# Nanobody design review: a Providencia helix-turn-helix domain

The target is a helix-turn-helix domain from Providencia: MKNSLISDLAASKLKELRVSHGYKIHDMAIKLNKSDQQLFRYEKGVNKIDLDTIINYLEVLKIDINHFFSELYSEIKRIENQSERNECYVDDCSQVELSH

The starting nanobody, numbered sequentially along its chain, is: QVQLVESGGALVQPGGSLRLSCAASGFTFSTYSFRWYRQAPGKEREWVAAITTGGSFITYEDSVKGRFTISRDDARNTVYLQMNSLKPEDTAVYYCAAREFYYNGRYRVSDDKDHWGQGTQVTVSS

Backbone model:
Amino acid sequence: MKNSLISDLAASKLKELRVSHGYKIHDMAIKLNKSDQQLFRYEKGVNKIDLDTIINYLEVLKIDINHFFSELYSEIKRIENQSERNECYVDDCSQVELSH
Amino acid sequence: QVQLVESGGALVQPGGSLRLSCAASGFTFSTYSFRWYRQAPGKEREWVAAITTGGSFITYEDSVKGRFTISRDDARNTVYLQMNSLKPEDTAVYYCAAREFYYNGRYRVSDDKDHWGQGTQVTVSS
Repeated sequence: MKNSLISDLAASKLKELRVSHGYKIHDMAIKLNKSDQQLFRYEKGVNKIDLDTIINYLEVLKIDINHFFSELYSEIKRIENQSERNECYVDDCSQVELSH
Repeated sequence: QVQLVESGGALVQPGGSLRLSCAASGFTFSTYSFRWYRQAPGKEREWVAAITTGGSFITYEDSVKGRFTISRDDARNTVYLQMNSLKPEDTAVYYCAAREFYYNGRYRVSDDKDHWGQGTQVTVSS
């Protein structure tokens, strides 16, 4: 599994949960003691989100930590299964260039 | 073409119940996360409840926990808000909002665009 995939999925799920709780990025950033730009970079996967930040994020949202990681693991396994079935075993579909 | 239409708002007495519906069309319902908001006269719009893609997480604002239930029916492309034990403080226009979150084959993405309905009025008055 790619290292960035796991942290990107975690951060994007946290973003979905933040949006679902009606928090604007500024409101969440204040609660996490982070700048808006730090939080934006985590949520976009530009910076890898660390475990302490994930836990603090979930505590602000009052989301059960076990439930979050259980759902994250399930999504990872679904993606891994799809990647194995959807691997490009016909020639080179991943090498198609954007020619614009 | 993306449309959200709320319905079910009415005048009810305190202690009463209502079920709001948010009918969605023009998109792939299953990849959308949904939220209910409300706005009382002269107040800012406030978040009420949410249900994520796949229904994996359901969350509520503290003042409605135990009284309101959000649900989604992907087969009917509809989101519901069951409101029980209604109070005068619940009087507001209720809005449904949707945002897409999907896996594009490499990572999870959102275009960060909210789609809003026009709202349905709920009035709780003795």

All structures and binding effects here are computed rather than measured, so they may be mistaken.

## CDR1 and CDR3 along the target's Glu16 helix

Round 1 makes S33R in CDR1, and the variant is predicted to bind far worse than the starting design, which remains the reference. The binder's Ser33 lies against target Glu16 and hydrogen-bonds to Ser20. With arginine, the complex cannot be modelled reliably, so its contacts are unknown. A long, charged side chain probably lacks room this close to the helix.

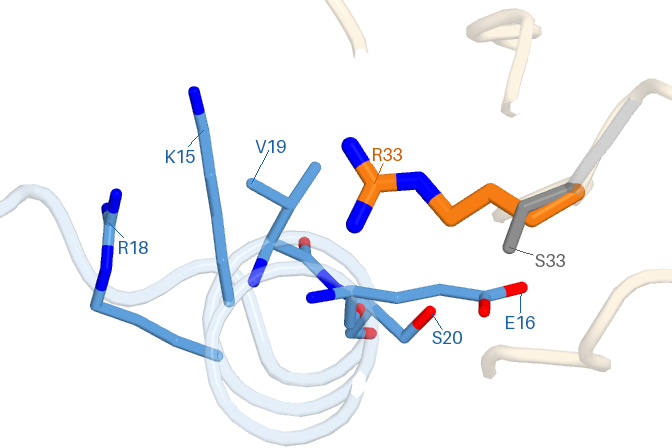
S33R laid onto the reference pose near target Glu16, Val19 and Ser20, with the old side chain gray, the new one orange and target residues blue. Here and below, any dashes link polar atoms that lie close in one sampled model; a bond that most other predictions lack is treated as absent in the text.

In round 2, the CDR3 mutation F101H is predicted to be harmful and is dropped. Phe101 covers target Lys15, Glu16 and Val19, whereas histidine reaches only Glu16. Binder Ser33 also loses its hydrogen bond to Ser20, and binder Asp112 its salt bridge to Lys44. The smaller, more polar ring seems a poorer cover for the valine and the neighbouring side-chain carbons.

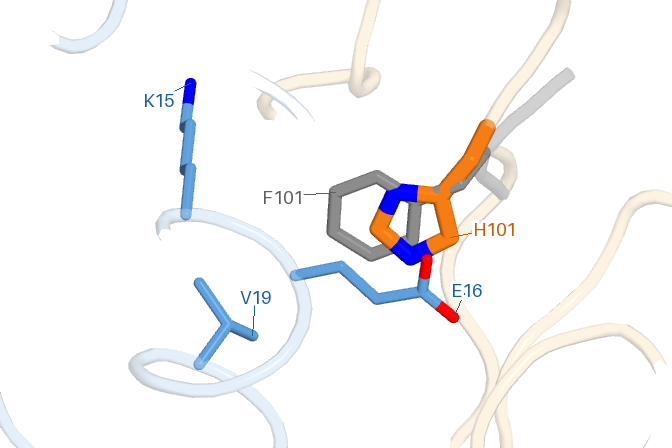
F101H beside target Lys15, Glu16 and Val19.

## The middle of CDR3 and the CDR2 contacts

Round 3 tries R106W in CDR3, with little change in predicted binding, so arginine stays. Arg106 only grazes target Leu5, while tryptophan rests against Leu5, Ile76, Ile79 and Glu80. Elsewhere, binder Ser56 gains a hydrogen bond to Lys13, but binder Arg108 loses its salt bridge to Glu75. That loss may offset the added nonpolar contact.

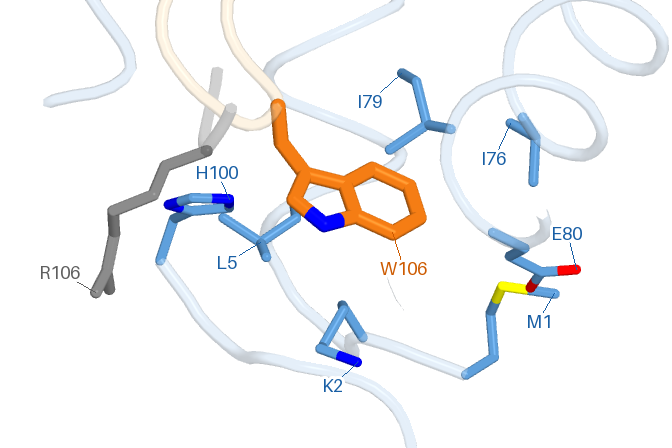
R106W with target Leu5, Ile76, Ile79 and Glu80.

With F57L in CDR2, round 4 is predicted to bind worse, and the reference stands. Phe57 sits among target Lys13, Leu17, Ile63, His67, Phe68 and Glu71, and leucine no longer reaches Lys13 or Ile63. Binder Ser56 gains a hydrogen bond to Glu71, but the binder's Ser33, Phe101 and Arg108 lose interactions with Ser20, Val19 and Glu16, respectively. Hydrophobicity alone appears insufficient here, and the broad ring may help seat the whole interface.

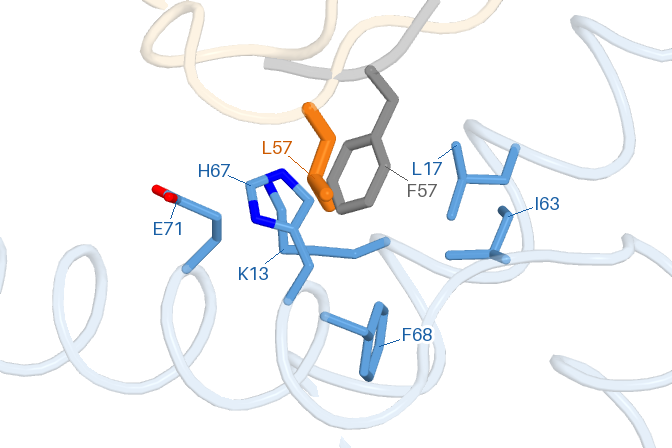
F57L among target Lys13, Leu17, Ile63, His67, Phe68 and Glu71.

Next door, S56N in round 5 is predicted to be harmless but no improvement, and is not kept. Asparagine preserves the serine's backbone hydrogen bond to target His67 and its contact with Glu71, and adds hydrogen bonds to Lys13 and Glu71. These may do little more than replace bonds that the same groups would make with water.

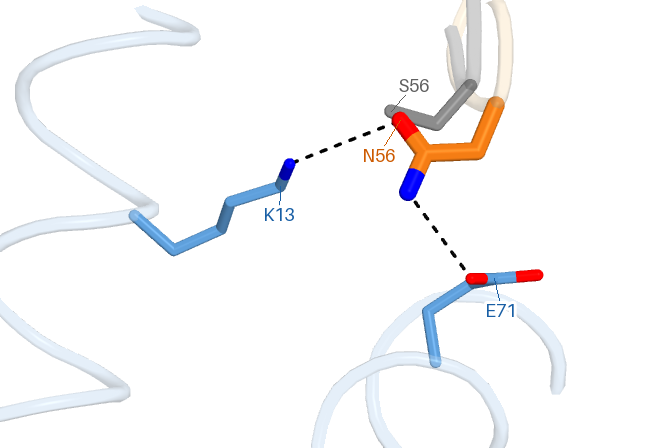
S56N near target Lys13 and Glu71.

## CDR3 against the charged residues and Ile79

Round 6 reverses a CDR3 charge with R99E, and predicted binding stays about level, leaving the reference unchanged. Arg99 leans on target Val19, while glutamate instead forms a salt bridge with Lys15. Exchanging that packing for a charge pair looks like an even trade.

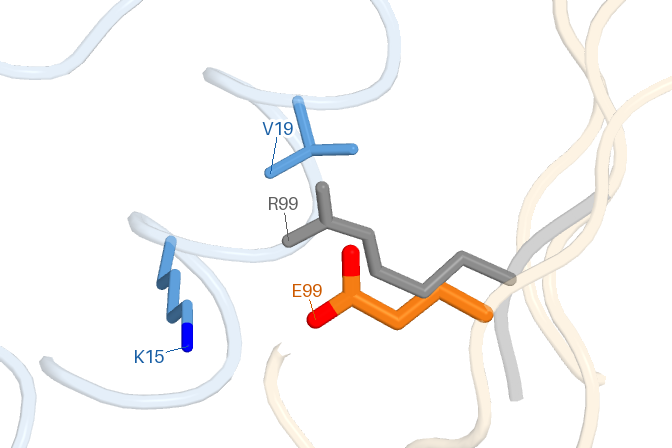
R99E with target Lys15 and Val19.

Y103L, the CDR3 mutation of round 7, is predicted to be helpful and becomes part of the reference. Tyrosine contacts target Leu5 and Ile79, whereas leucine lies against Glu75 and Ile79. Other binder residues adjust: Ser56 hydrogen-bonds to Lys13, Tyr107 meets Ser12 and Arg108 settles against Lys13, although Asp112 gives up its salt bridge to Lys44. A compact nonpolar side chain suits Ile79 and may let the loop sit more closely, so the benefit could be partly indirect.

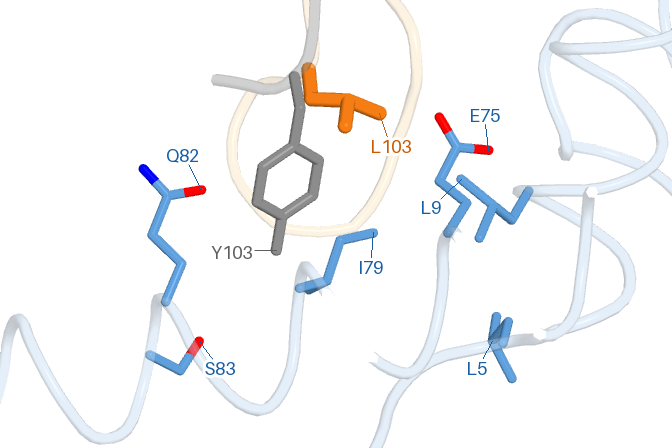
Y103L near target Leu5, Leu9, Glu75 and Ile79.

Round 8 adds R108F in CDR3, and this variant is predicted to bind worse than the new reference. Arg108 forms salt bridges with target Glu16 and Glu75 and a backbone hydrogen bond to Ser12, while lying near the positive Lys13. Phenylalanine touches Leu9, Ser12, Lys13 and Glu75 but makes none of those bonds. Binder Ser33 also loses its bond to Ser20, and binder Tyr107 its contact with Ser12. Pairing with the glutamates seems to outweigh any repulsion from the lysine, and arginine is retained.

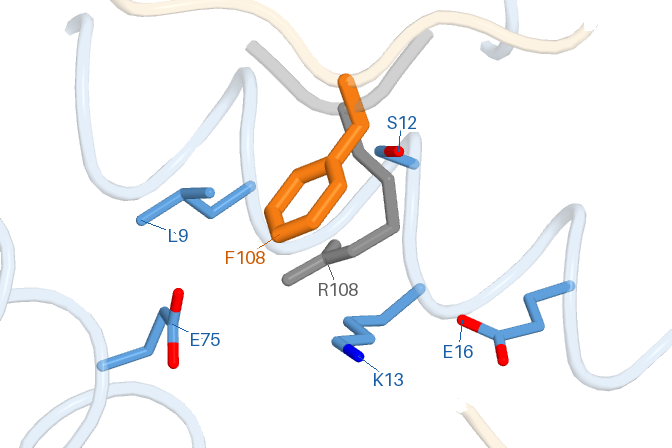
R108F among target Leu9, Ser12, Lys13, Glu16 and Glu75.

## Around target Ser20 and His21

Back in CDR1, round 9 tests S33H, which is predicted to be harmful and is set aside. Histidine stays against target Glu16 and hydrogen-bonds to it, but the serine's bond to Ser20 disappears. A new contact between binder Arg106 and target Leu5 does not make up the difference. Together with round 1, this suggests that the position suits a small residue able to bond with Ser20.

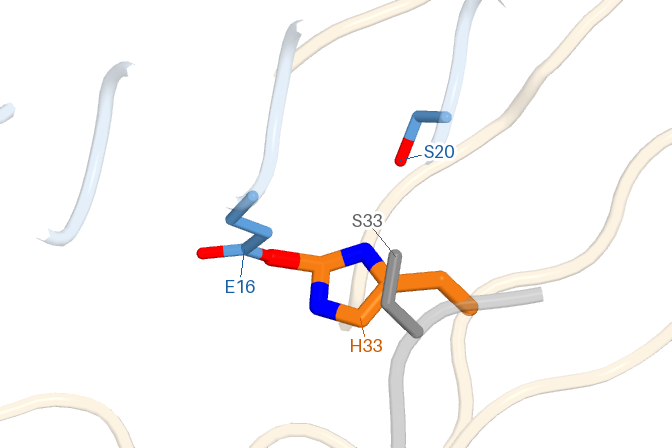
S33H beside target Glu16 and Ser20.

The round 10 variant, T59V in CDR2, is predicted to bind better and takes over as the reference. Threonine and valine both rest against target His21, so the contacts do not explain the gain. Valine has nearly the same shape, with a methyl in place of the hydroxyl, and may simply cost less to shield from water.

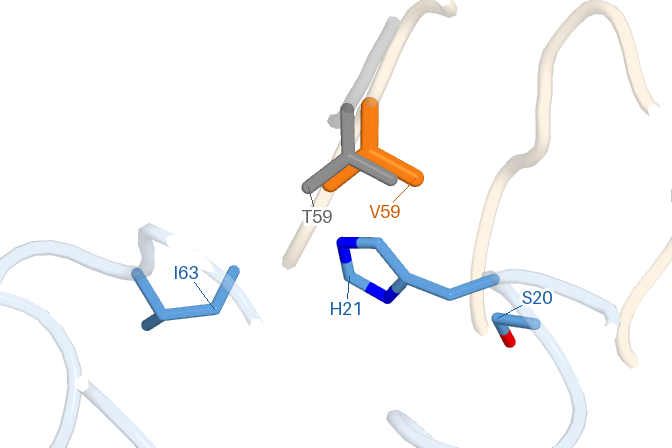
T59V with target Ser20, His21 and Ile63.

## The nonpolar patch around target Leu5 and Ile79

Round 11 introduces R106Y in CDR3, which is predicted to be helpful and is carried forward with Y103L and T59V. In the preceding reference, Arg106 only skims the target between Asn3 and Leu9. Tyrosine nestles against Leu5, Ile6, Leu9, Ile76 and Ile79 and hydrogen-bonds to Glu80, while its backbone bonds to the backbone of Leu9. An uncharged ring plausibly matches these leucines and isoleucines better than a charged arginine does.

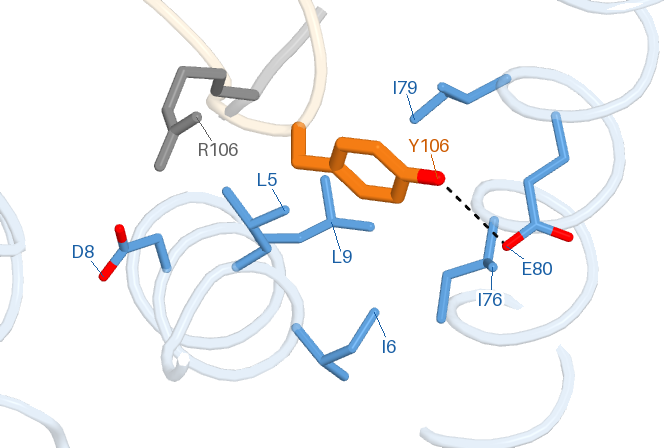
R106Y among target Leu5, Ile6, Leu9, Ile76, Ile79 and Glu80.

Y106L follows in round 12 and is predicted to bind about as well, so the reference keeps tyrosine. Leucine loses target Ile76 and the bond to Glu80, picks up Ser4, and preserves the other nonpolar contacts and the backbone bond to Leu9. Binder Leu103 and Tyr107 gain contacts with Glu75 and Asn3, respectively. Neither the ring nor its hydroxyl appears essential.

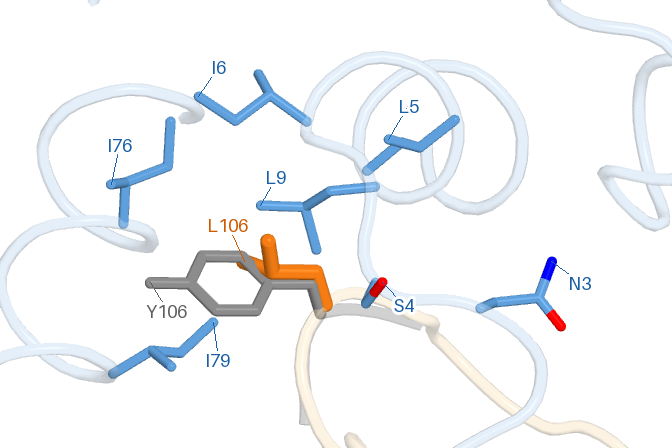
Y106L with target Ser4, Leu5, Ile6, Leu9, Ile76 and Ile79.

## CDR3 over target Val19

In round 13, R99Y is predicted to be very harmful and is discarded. The reference's Arg99 touches target Val19, but the tyrosine variant yields no dependable model of the complex. Since arginine and glutamate are both tolerated, the trouble is more likely a rigid, bulky ring than the loss of positive charge.

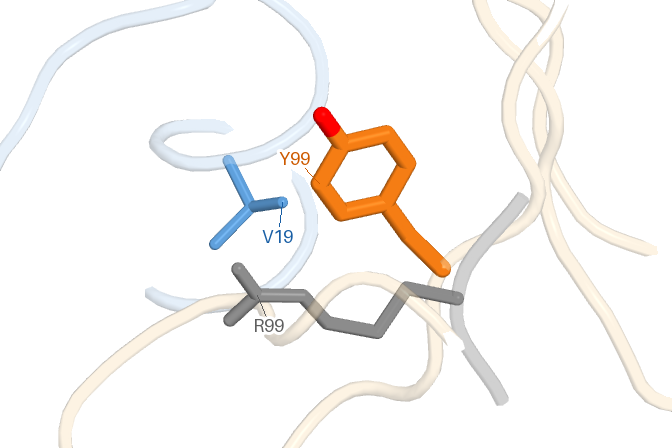
R99Y laid onto the reference pose beside target Val19.

Round 14 makes F101L, and the variant is predicted to bind far worse, so phenylalanine stays. Phe101 now lies across target Glu16 and Val19. With leucine, the binder's placement is too uncertain to read contacts from. Histidine keeps a flat ring and leucine keeps hydrophobicity, yet both fall short, which suggests that this site needs the two properties together.

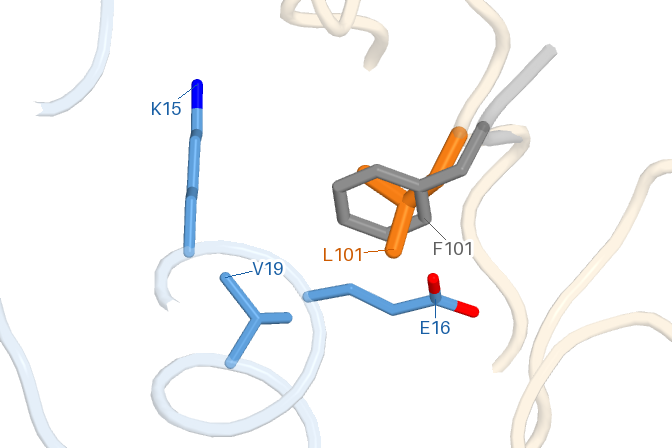
F101L near target Lys15, Glu16 and Val19.

## Binder position 106 between the target helices

Removing the side chain with Y106G in round 15 is predicted to be harmful, and the mutation is not adopted. Glycine merely brushes target Leu5, Leu9 and Ile79, without the tyrosine's close packing or its bonds to Glu80 and the Leu9 backbone. A side chain here probably both covers the patch and steadies the loop for backbone pairing.

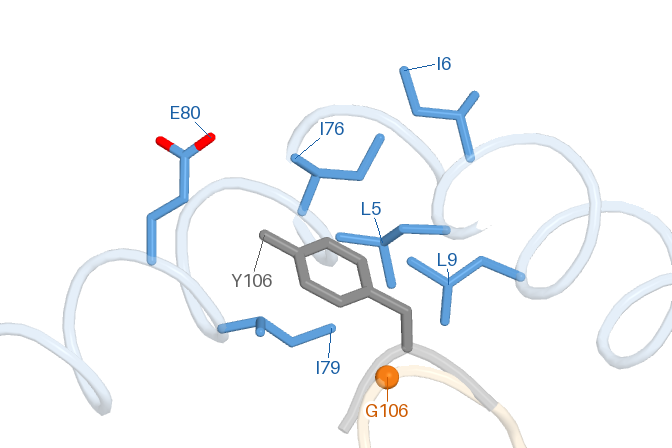
Y106G with target Leu5, Ile6, Leu9, Ile76, Ile79 and Glu80.

Round 16 enlarges the ring with Y106W, which is predicted to be harmless but brings no gain, so tyrosine remains. Tryptophan contacts target Leu5, Leu9, Ile76, Ile79 and Glu80 and keeps the backbone bond to Leu9. It loses Ile6 and the hydrogen bond to Glu80, while binder Leu103 regains contact with Glu75. Tryptophan only matches arginine in round 3, yet here it matches the tyrosine that outperforms arginine. The intervening mutations may change how the loop sits, though no variant isolates the cause.

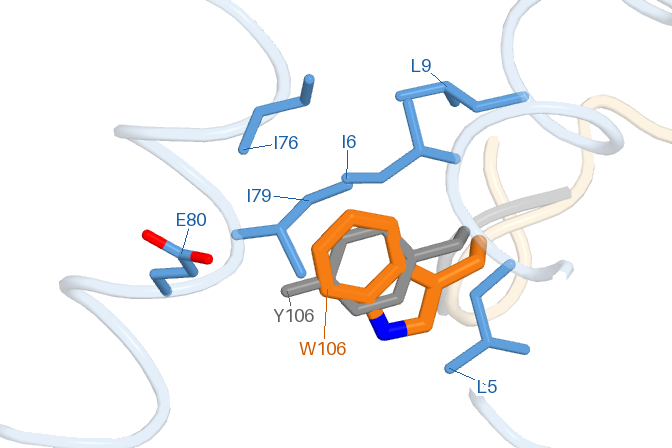
Y106W among target Leu5, Ile6, Leu9, Ile76, Ile79 and Glu80.

## The interface as a whole

The best design carries T59V, Y103L and R106Y. It is predicted to bind far better than the starting nanobody, and its interface is modelled with confidence.

Its sequence is: QVQLVESGGALVQPGGSLRLSCAASGFTFSTYSFRWYRQAPGKEREWVAAITTGGSFIVYEDSVKGRFTISRDDARNTVYLQMNSLKPEDTAVYYCAAREFYLNGYYRVSDDKDHWGQGTQVTVSS

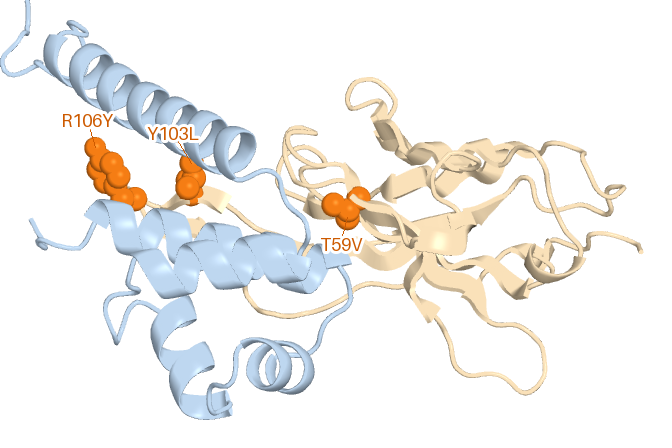
The final complex, with the target pale blue, the binder pale orange and the side chains from T59V, Y103L and R106Y as orange spheres.

Along the target helix bearing Glu16, Val19 and Ser20, the predictions favor a binder with a small hydrogen-bonding residue at 33, phenylalanine at 101, and arginine at 108 to pair with Glu16 and Glu75. In CDR2, they favor phenylalanine at 57 against target Leu17, Ile63 and Phe68, and valine over threonine at 59 beside His21. The binder's Trp47, Thr53, Asp62, Tyr107 and Asp112 also make polar contacts, but no round tests their importance.

On the target's patch around Leu5, Leu9, Ile76 and Ile79, the predictions favor leucine over tyrosine at binder position 103 and a substantial, largely nonpolar side chain at 106. Tyrosine, leucine and tryptophan serve about equally there in the final background, each with a backbone hydrogen bond to Leu9.

Extra polar bonds from binder positions 56 and 99 bring no predicted benefit. The models argue against larger residues at 33, a bulky ring at 99, smaller replacements for the phenylalanines at 57 and 101, trading the charge at 108 for a nonpolar ring, and glycine at 106.